The target, a TipAS antibiotic-recognition domain-containing protein from Streptococcus hyointestinalis: MLSYTKEEVLAFQKEAKEKWGDTEAYQDFAKRTQEELPSAVDDLRLLFASFGRMQDLPADTEEVQAQVKALKDYISEHFYECTDDILKGLGELYVTDQRFTDFIDQSGGRGTANYVNKAIAIYVK

The starting design, a 63-residue minibinder: KKSREKYKAFFKILFPGITDEELDEMFSDDELEFLVRMMLFGFKKNPKYKGKYEFLKKVLNLN

Predicted starting complex, target first:
């Protein structure tokens, strides 16, 4: 069983702060994500639900491509800089890792993860 | 669950003030896993965060 004591977590936090605590990226990420954590899952579910409602549209449709941009921008604003290469990898992960597929399809309905990957692949071309 | 404790430790390392109680109120098991794995993927791929990725993967024994 892997369980972490309070002392172990504090030691890991100290080491992380010593190694990266003064970097601007670390400080901005930590502040922003902590304040927005309660809504993050709900926001992602809404973004994927919108893809789910669009599944009857061709994935290259302007409205679908705008939704891909919305997903990319959300990740960039709230988690980490989401380049086109990262977005492409995320789309592939959504269909190759069942844990991602299940989350996304629960949010947008059956087939949503596959549709998102198709739309991303067009976007990042 | 073993994986849930790792995922909560991930958040506690990144956000020093966050508690187990807060995380349990915010996220189900699948939600917590999705967020952690999405963040680790992005950290792995972005040079700006690569050191953080290697540290978290090592100390939490994540795959």
């Amino acid at each position: 069983m892997l369980s972490y004591t309070k002392e172990e977590v504090l030691a890991f936090q100290k080491e992380a702060k010593e190694k990266w605590g003064d970097t601007e990226a670390y400080q901005d990420f930590a502040k922003r994500t902590q304040e927005e954590l309660p809504s993050a899952v709900d926001d992602l579910r809404l973004l994927f639900a919108s893809f789910g409602r669009m599944q009857d549209l061709p994935a290259d449709t302007e409205e679908v491509q705008a939704q891909v941009k919305a997903l990319k921008d959300y990740i960039s604003e709230h988690f980490y800089e989401c380049t086109d290469d990262i977005l492409k990898g995320l789309g592939e992960l959504y269909v190759t890792d069942q844990r991602f597929t299940d989350f996304i399809d629960q949010s947008g309905g059956r087939g949503t993860a596959n549709y998102v990957n198709k739309a991303i692949a067009i976007y990042v071309k | 669950k073993k994986s849930r404790e790792k995922y909560k430790a991930f958040f506690k390392i990144l956000f020093p003030g966050i508690t187990d109680e807060e995380l349990d109120e915010m996220f189900s098991d699948d939600e917590l896993e999705f967020l952690v794995r999405m963040m680790l993927f992005g950290f792995k791929k972005n040079p700006k965060y690569k050191g953080k990725y290697e540290f978290l993967k090592k100390v939490l024994n994540l795959n």

The site was largely helical and hydrophobic. Binder helix 3 lay against target F79, L90, F100 and their neighbors, with salt bridges to target R45, D97 and R99. Binder helices 1 and 4 met the target's N-terminal region, including Y4, F12 and W20.

Each round applied a pair of swaps to the current lead, the best binder so far. All structures and outcomes came from computation, and none from experiment.

## Round 1: M39V and L60F

The predicted effect of M39V with L60F on binding was negative. In helix 3, V39 still touched target F79, as the methionine had. In helix 4, F60 stayed against target Y4 but lost the backbone hydrogen bond to it. A branched valine may have suited its helix poorly, or the larger ring may have displaced the backbone.

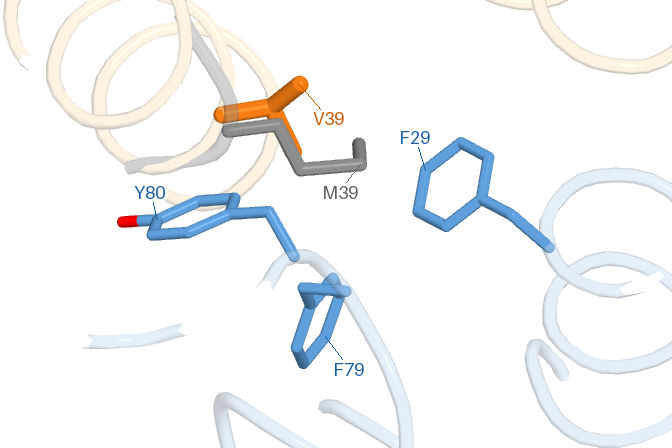
M39V beside target F29, F79 and Y80, with the old side chain gray, the new one orange and target residues blue. In every panel, a dashed line is a polar contact in that particular model; the text follows the consensus of the predictions, so the two can differ.

## Round 2: A9R and K12R

The A9R and K12R variant was assessed, and the computed verdict was inconsequential. Both helix 1 positions kept their partners: R9 lay against target Y4, while R12 touched target V9 and retained a backbone hydrogen bond to target Q13. Neither arginine formed a salt bridge, and the starting design remained the current lead.

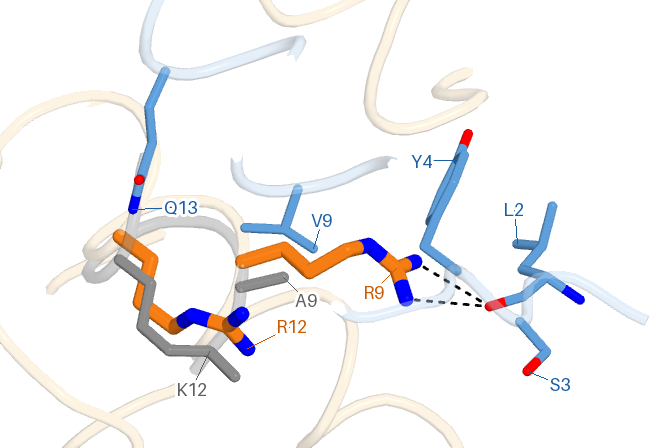
K12R and A9R with target L2, S3, Y4, V9 and Q13.

## Round 3: F41Y and V59I

The model suggested that F41Y with V59I left recognition of the target about the same. In helix 3, Y41 kept the ring's contacts with target G89, L90 and L93 and added target I86. In helix 4, I59 still met target F12 but lost a backbone hydrogen bond to target Y4. These conservative swaps apparently preserved enough hydrophobic packing.

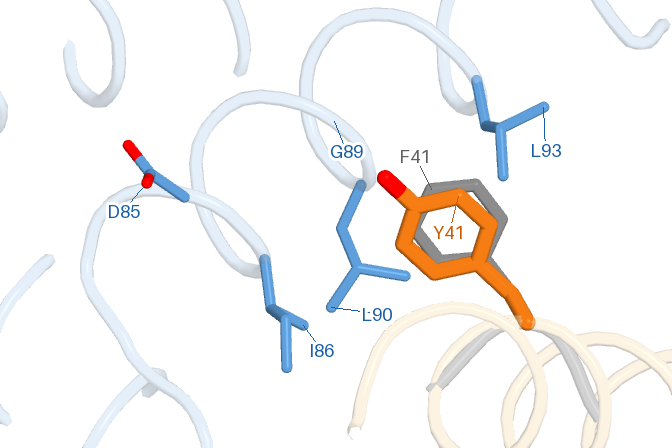
F41Y among target D85, I86, G89, L90 and L93.

## Round 4: F11I and F34Q

The expected effect of F11I and F34Q on affinity was detrimental. F34, in helix 3, had nestled among target L44, F48, F100 and F103. Glutamine kept the last two and touched target R99, but no longer reached the first two. In helix 1, I11 only grazed target L37, where the phenylalanine had rested. A polar amide probably suited the aromatic pocket poorly, though either swap could have contributed.

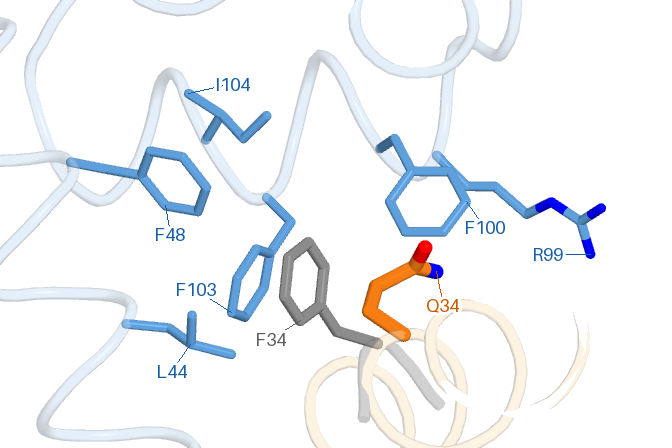
F34Q with target L44, F48, R99, F100, F103 and I104.

## Round 5: K12R and K45P

Put simply, K12R with K45P was predicted to make the binder stick far less tightly. The complex could not be modelled reliably, so its contacts were unknown. Since K12R had been tolerated in round 2, suspicion fell on the proline. It replaced a lysine that lay against target I86 and, lacking a backbone amide hydrogen, may have distorted the end of helix 3.

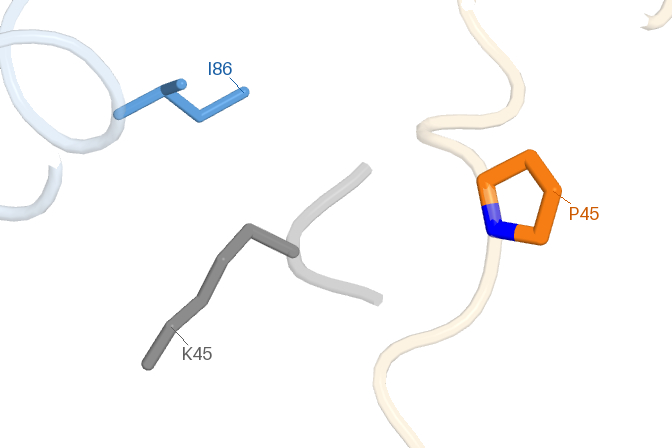
K45P near target I86, overlaid on the current lead's pose.

## Round 6: E31A and F41H

After E31A and F41H, both in helix 3, the predicted affinity was about the same. A31 still touched target V41 but gave up the salt bridge to target R45. H41 kept the contacts with target G89, L90 and L93 and hydrogen-bonded to the backbone of target I86 and L90. Either the salt bridge mattered little or the new contacts offset its loss.

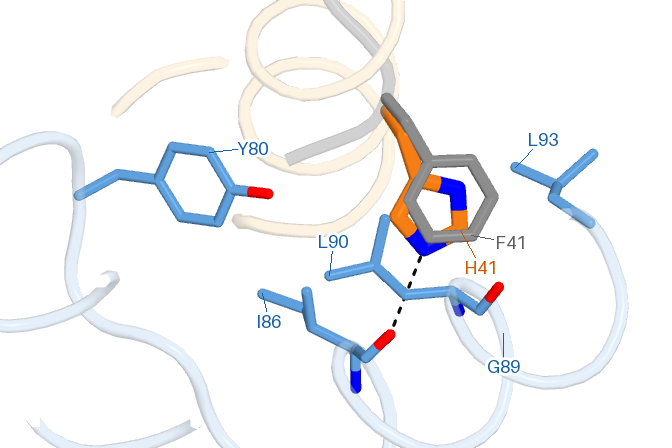
F41H among target Y80, I86, G89, L90 and L93.

## Round 7: A9G and E31I

The computed effect of A9G with E31I on binding was strongly negative. No dependable bound arrangement emerged. Previously A9 had touched target Y4, and E31 target V41 and R45. Round 6 argued against blaming the salt bridge alone. Flexible glycine may have loosened helix 1, or branched isoleucine may have fitted badly where alanine had been accepted.

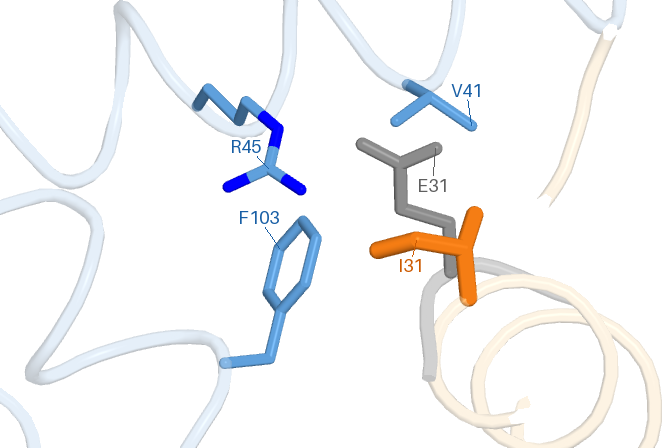
E31I with target V41, R45 and F103.

## Round 8: I13E and F34M

For the I13E and F34M variant, the modelled verdict was detrimental. In helix 1, E13 left target F12 for target Q13 and K17, forming a salt bridge with the lysine. M34 kept target F100 and F103 but, like glutamine before it, missed target L44 and F48. The new charge pair apparently could not repay the lost hydrophobic packing.

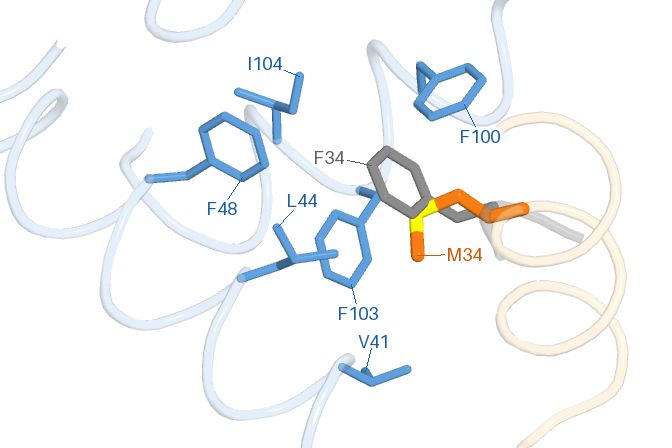
F34M with target V41, L44, F48, F100, F103 and I104.

## Round 9: I13A and G42A

The model suggested that I13A with G42A greatly hindered recognition of the target. The binder's placement became uncertain, leaving only the old contacts as clues. Alanine may have been too short to replace I13 against target F12. Alternatively, a methyl group may have crowded helix 3 where G42 had just brushed target Y80 and I86.

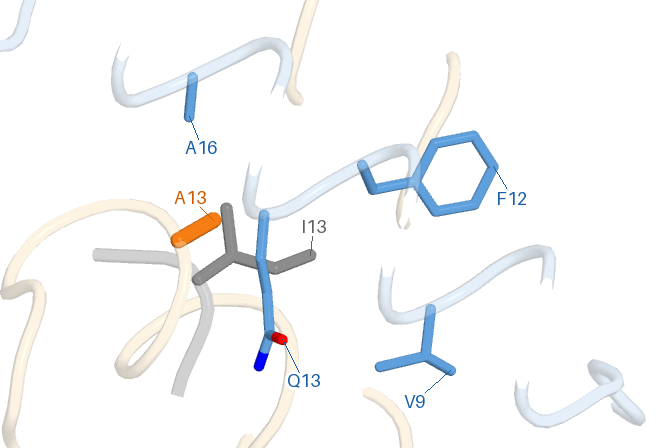
I13A beside target V9, F12, Q13 and A16.

## Round 10: L14M and M38F

Little effect on affinity was expected from L14M with M38F. In helix 1, M14 met target F29 as leucine had. In helix 3, F38 kept target F79 and F100, lost target L44, and added packing against target I75, Y80 and L90. Binder F34 meanwhile lost target F48, so the larger ring may merely have redistributed the packing.

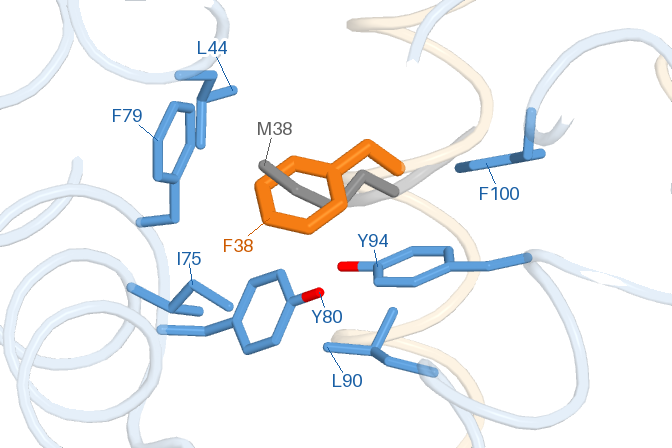
M38F among target L44, I75, F79, Y80, L90 and F100.

## Round 11: F15L and M38L

In short, F15L with M38L was predicted to make the binder stick more tightly. L15, in the loop after helix 1, retained target A30, T33 and Q34 but released target L37. L38 exchanged target L44 and F100 for target L90, keeping target F79 and the backbone hydrogen bond to target Y80.

Nearby, binder L14 gained a backbone hydrogen bond to target Y26, and binder F41 and N46 reached target I86. The compact leucines may have let their neighbors settle closer, although neither could be credited alone. Both were carried forward in the new current lead.

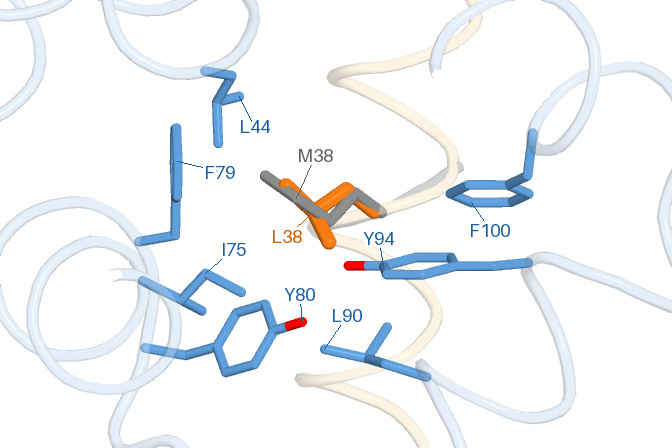
M38L among target L44, I75, F79, Y80, L90 and F100.

## Round 12: I13H and F41S

After I13H and F41S, the predicted affinity was far lower. The model found no trustworthy fit. I13 had covered target F12, and F41 had spanned target I86, G89, L90 and L93. Tyrosine and histidine had been tolerated at position 41, suggesting that serine lacked the necessary ring, but the more polar residue at position 13 was also suspect.

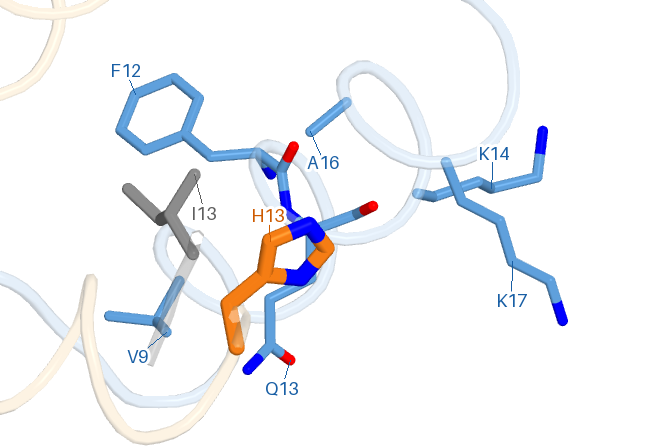
I13H near target V9, F12, Q13 and K17, overlaid on the current lead's pose.

## Round 13: L15A and F43S

The modelled effect of L15A with F43S on binding was severely negative. The resulting structure was too uncertain to interpret. L15 had rested against target A30, T33 and Q34, and F43, in helix 3, against target Y80. Shortening both probably removed too much nonpolar surface.

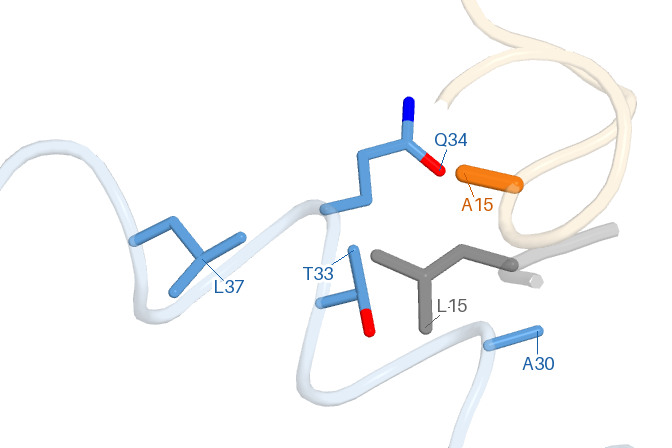
L15A beside target A30, T33, Q34 and L37.

## Round 14: Y49W and F55L

The Y49W and F55L variant received a computed verdict of little change. In helix 4, W49 moved from target Y80 and E81 to target F29, losing a hydrogen bond to the E81 backbone. L55 kept target F12, E15, A16 and W20, dropping only target K19. Leucine seemed large enough for this patch, but neither swap was retained.

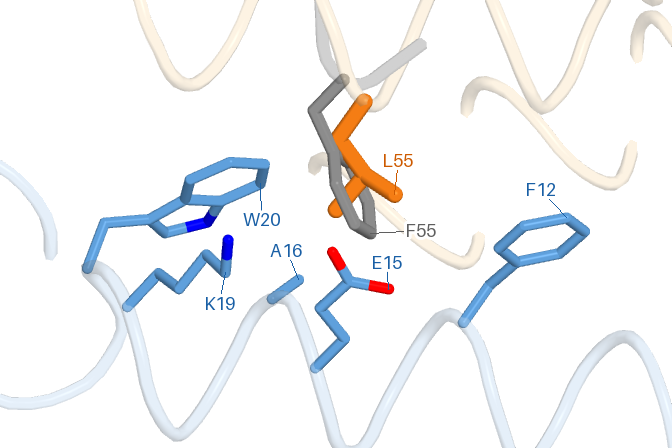
F55L with target F12, E15, A16, K19 and W20.

## Round 15: K12R and K52I

The model suggested that K12R with K52I enhanced recognition of the target. R12 kept the lysine's contacts with target V9 and Q13 and added a hydrogen bond to the backbone of target Y4. In helix 4, I52 lay against target W20 and Y26, as lysine had. Binder F10 and L15 also gained target F29, while binder L14 and Y49 lost hydrogen bonds.

Isoleucine plausibly suited the aromatic surface better than a flexible, charged chain. K12R had brought no gain in its earlier pairings, yet its new hydrogen bond may have helped here. Both swaps joined the current lead.

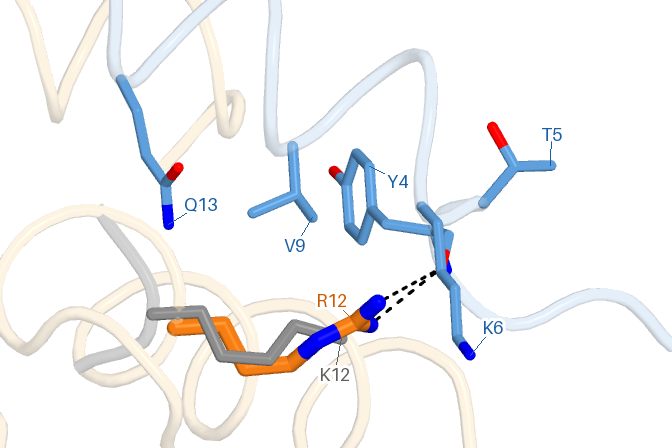
K12R beside target Y4, T5, K6, V9 and Q13.

## Round 16: F10Q and L14F

For affinity, the predicted effect of F10Q with L14F was detrimental. In helix 1, Q10 lost the phenylalanine's contact with target F29 and found no stable replacement. F14 kept target F29 and added target Y26, but neighboring binder L15 lost target F29 and A30. A ring at position 14 apparently could not substitute for one at position 10, and may have displaced the loop.

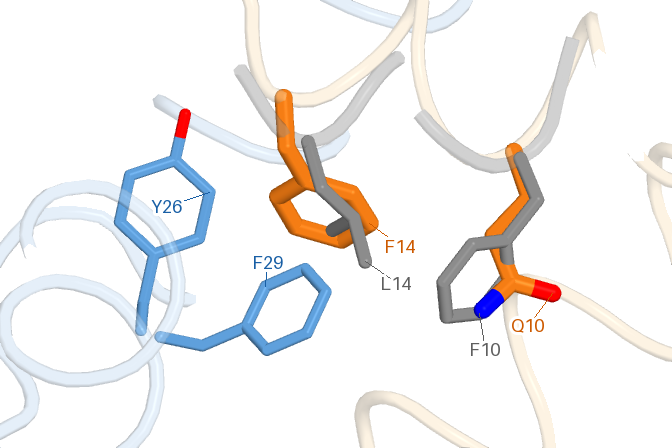
L14F and F10Q with target Y26 and F29.

## Round 17: F10I and F55A

Put plainly, F10I with F55A was expected to make the binder stick much less tightly. I10 made no lasting contact with target F29. A55 only skimmed target A16, abandoning target F12, E15 and W20, and binder R12 lost its hydrogen bond to target Y4. Given the tolerance for leucine at position 55, alanine was probably too small, though the loss at position 10 may have shared the blame.

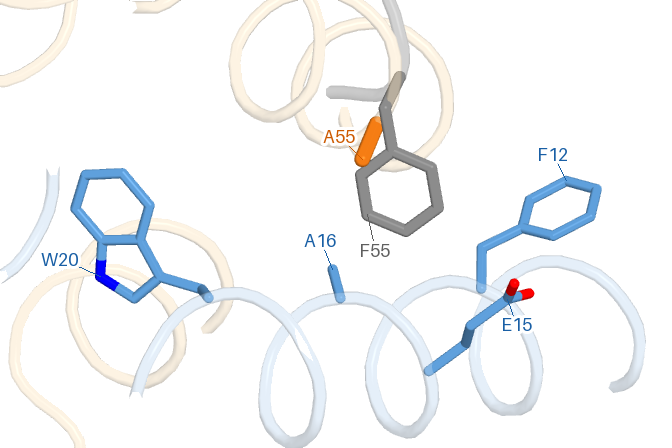
F55A with target F12, E15, A16 and W20.

## The resulting design

The best design carried K12R, F15L, M38L and K52I. It was predicted to bind far better than the start, with a confidently modelled interface.

Its sequence: KKSREKYKAFFRILLPGITDEELDEMFSDDELEFLVRLMLFGFKKNPKYKGIYEFLKKVLNLN

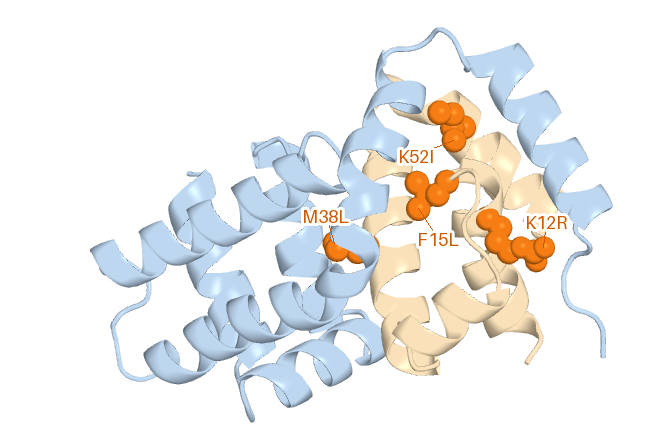
The whole final complex, with the target pale blue, the binder pale orange and the side chains that differ from the start as orange spheres.

Because swaps came in pairs, the preferences of single positions remained inferences. In binder helix 3, the predictions favored phenylalanine at 34 for target F48, F100 and F103, leucine at 38 for target F79 and L90, and a ring at 41 for target G89, L90 and L93. In helix 1 and its loop, they favored phenylalanine at 10 and leucine at 15 around target F29, arginine at 12 near target Y4, and isoleucine at 13 against target F12. In helix 4, they favored isoleucine at 52 and a sizeable hydrophobic residue at 55, both beside target W20.

The predictions argued against very small side chains at binder positions 13, 15, 41, 43 and 55, polar replacements at 10, 13 and 34, and new proline or glycine in the contacting helices. Overall, they favored well-fitted nonpolar side chains on the target's aromatic patches over extra bulk or an added salt bridge.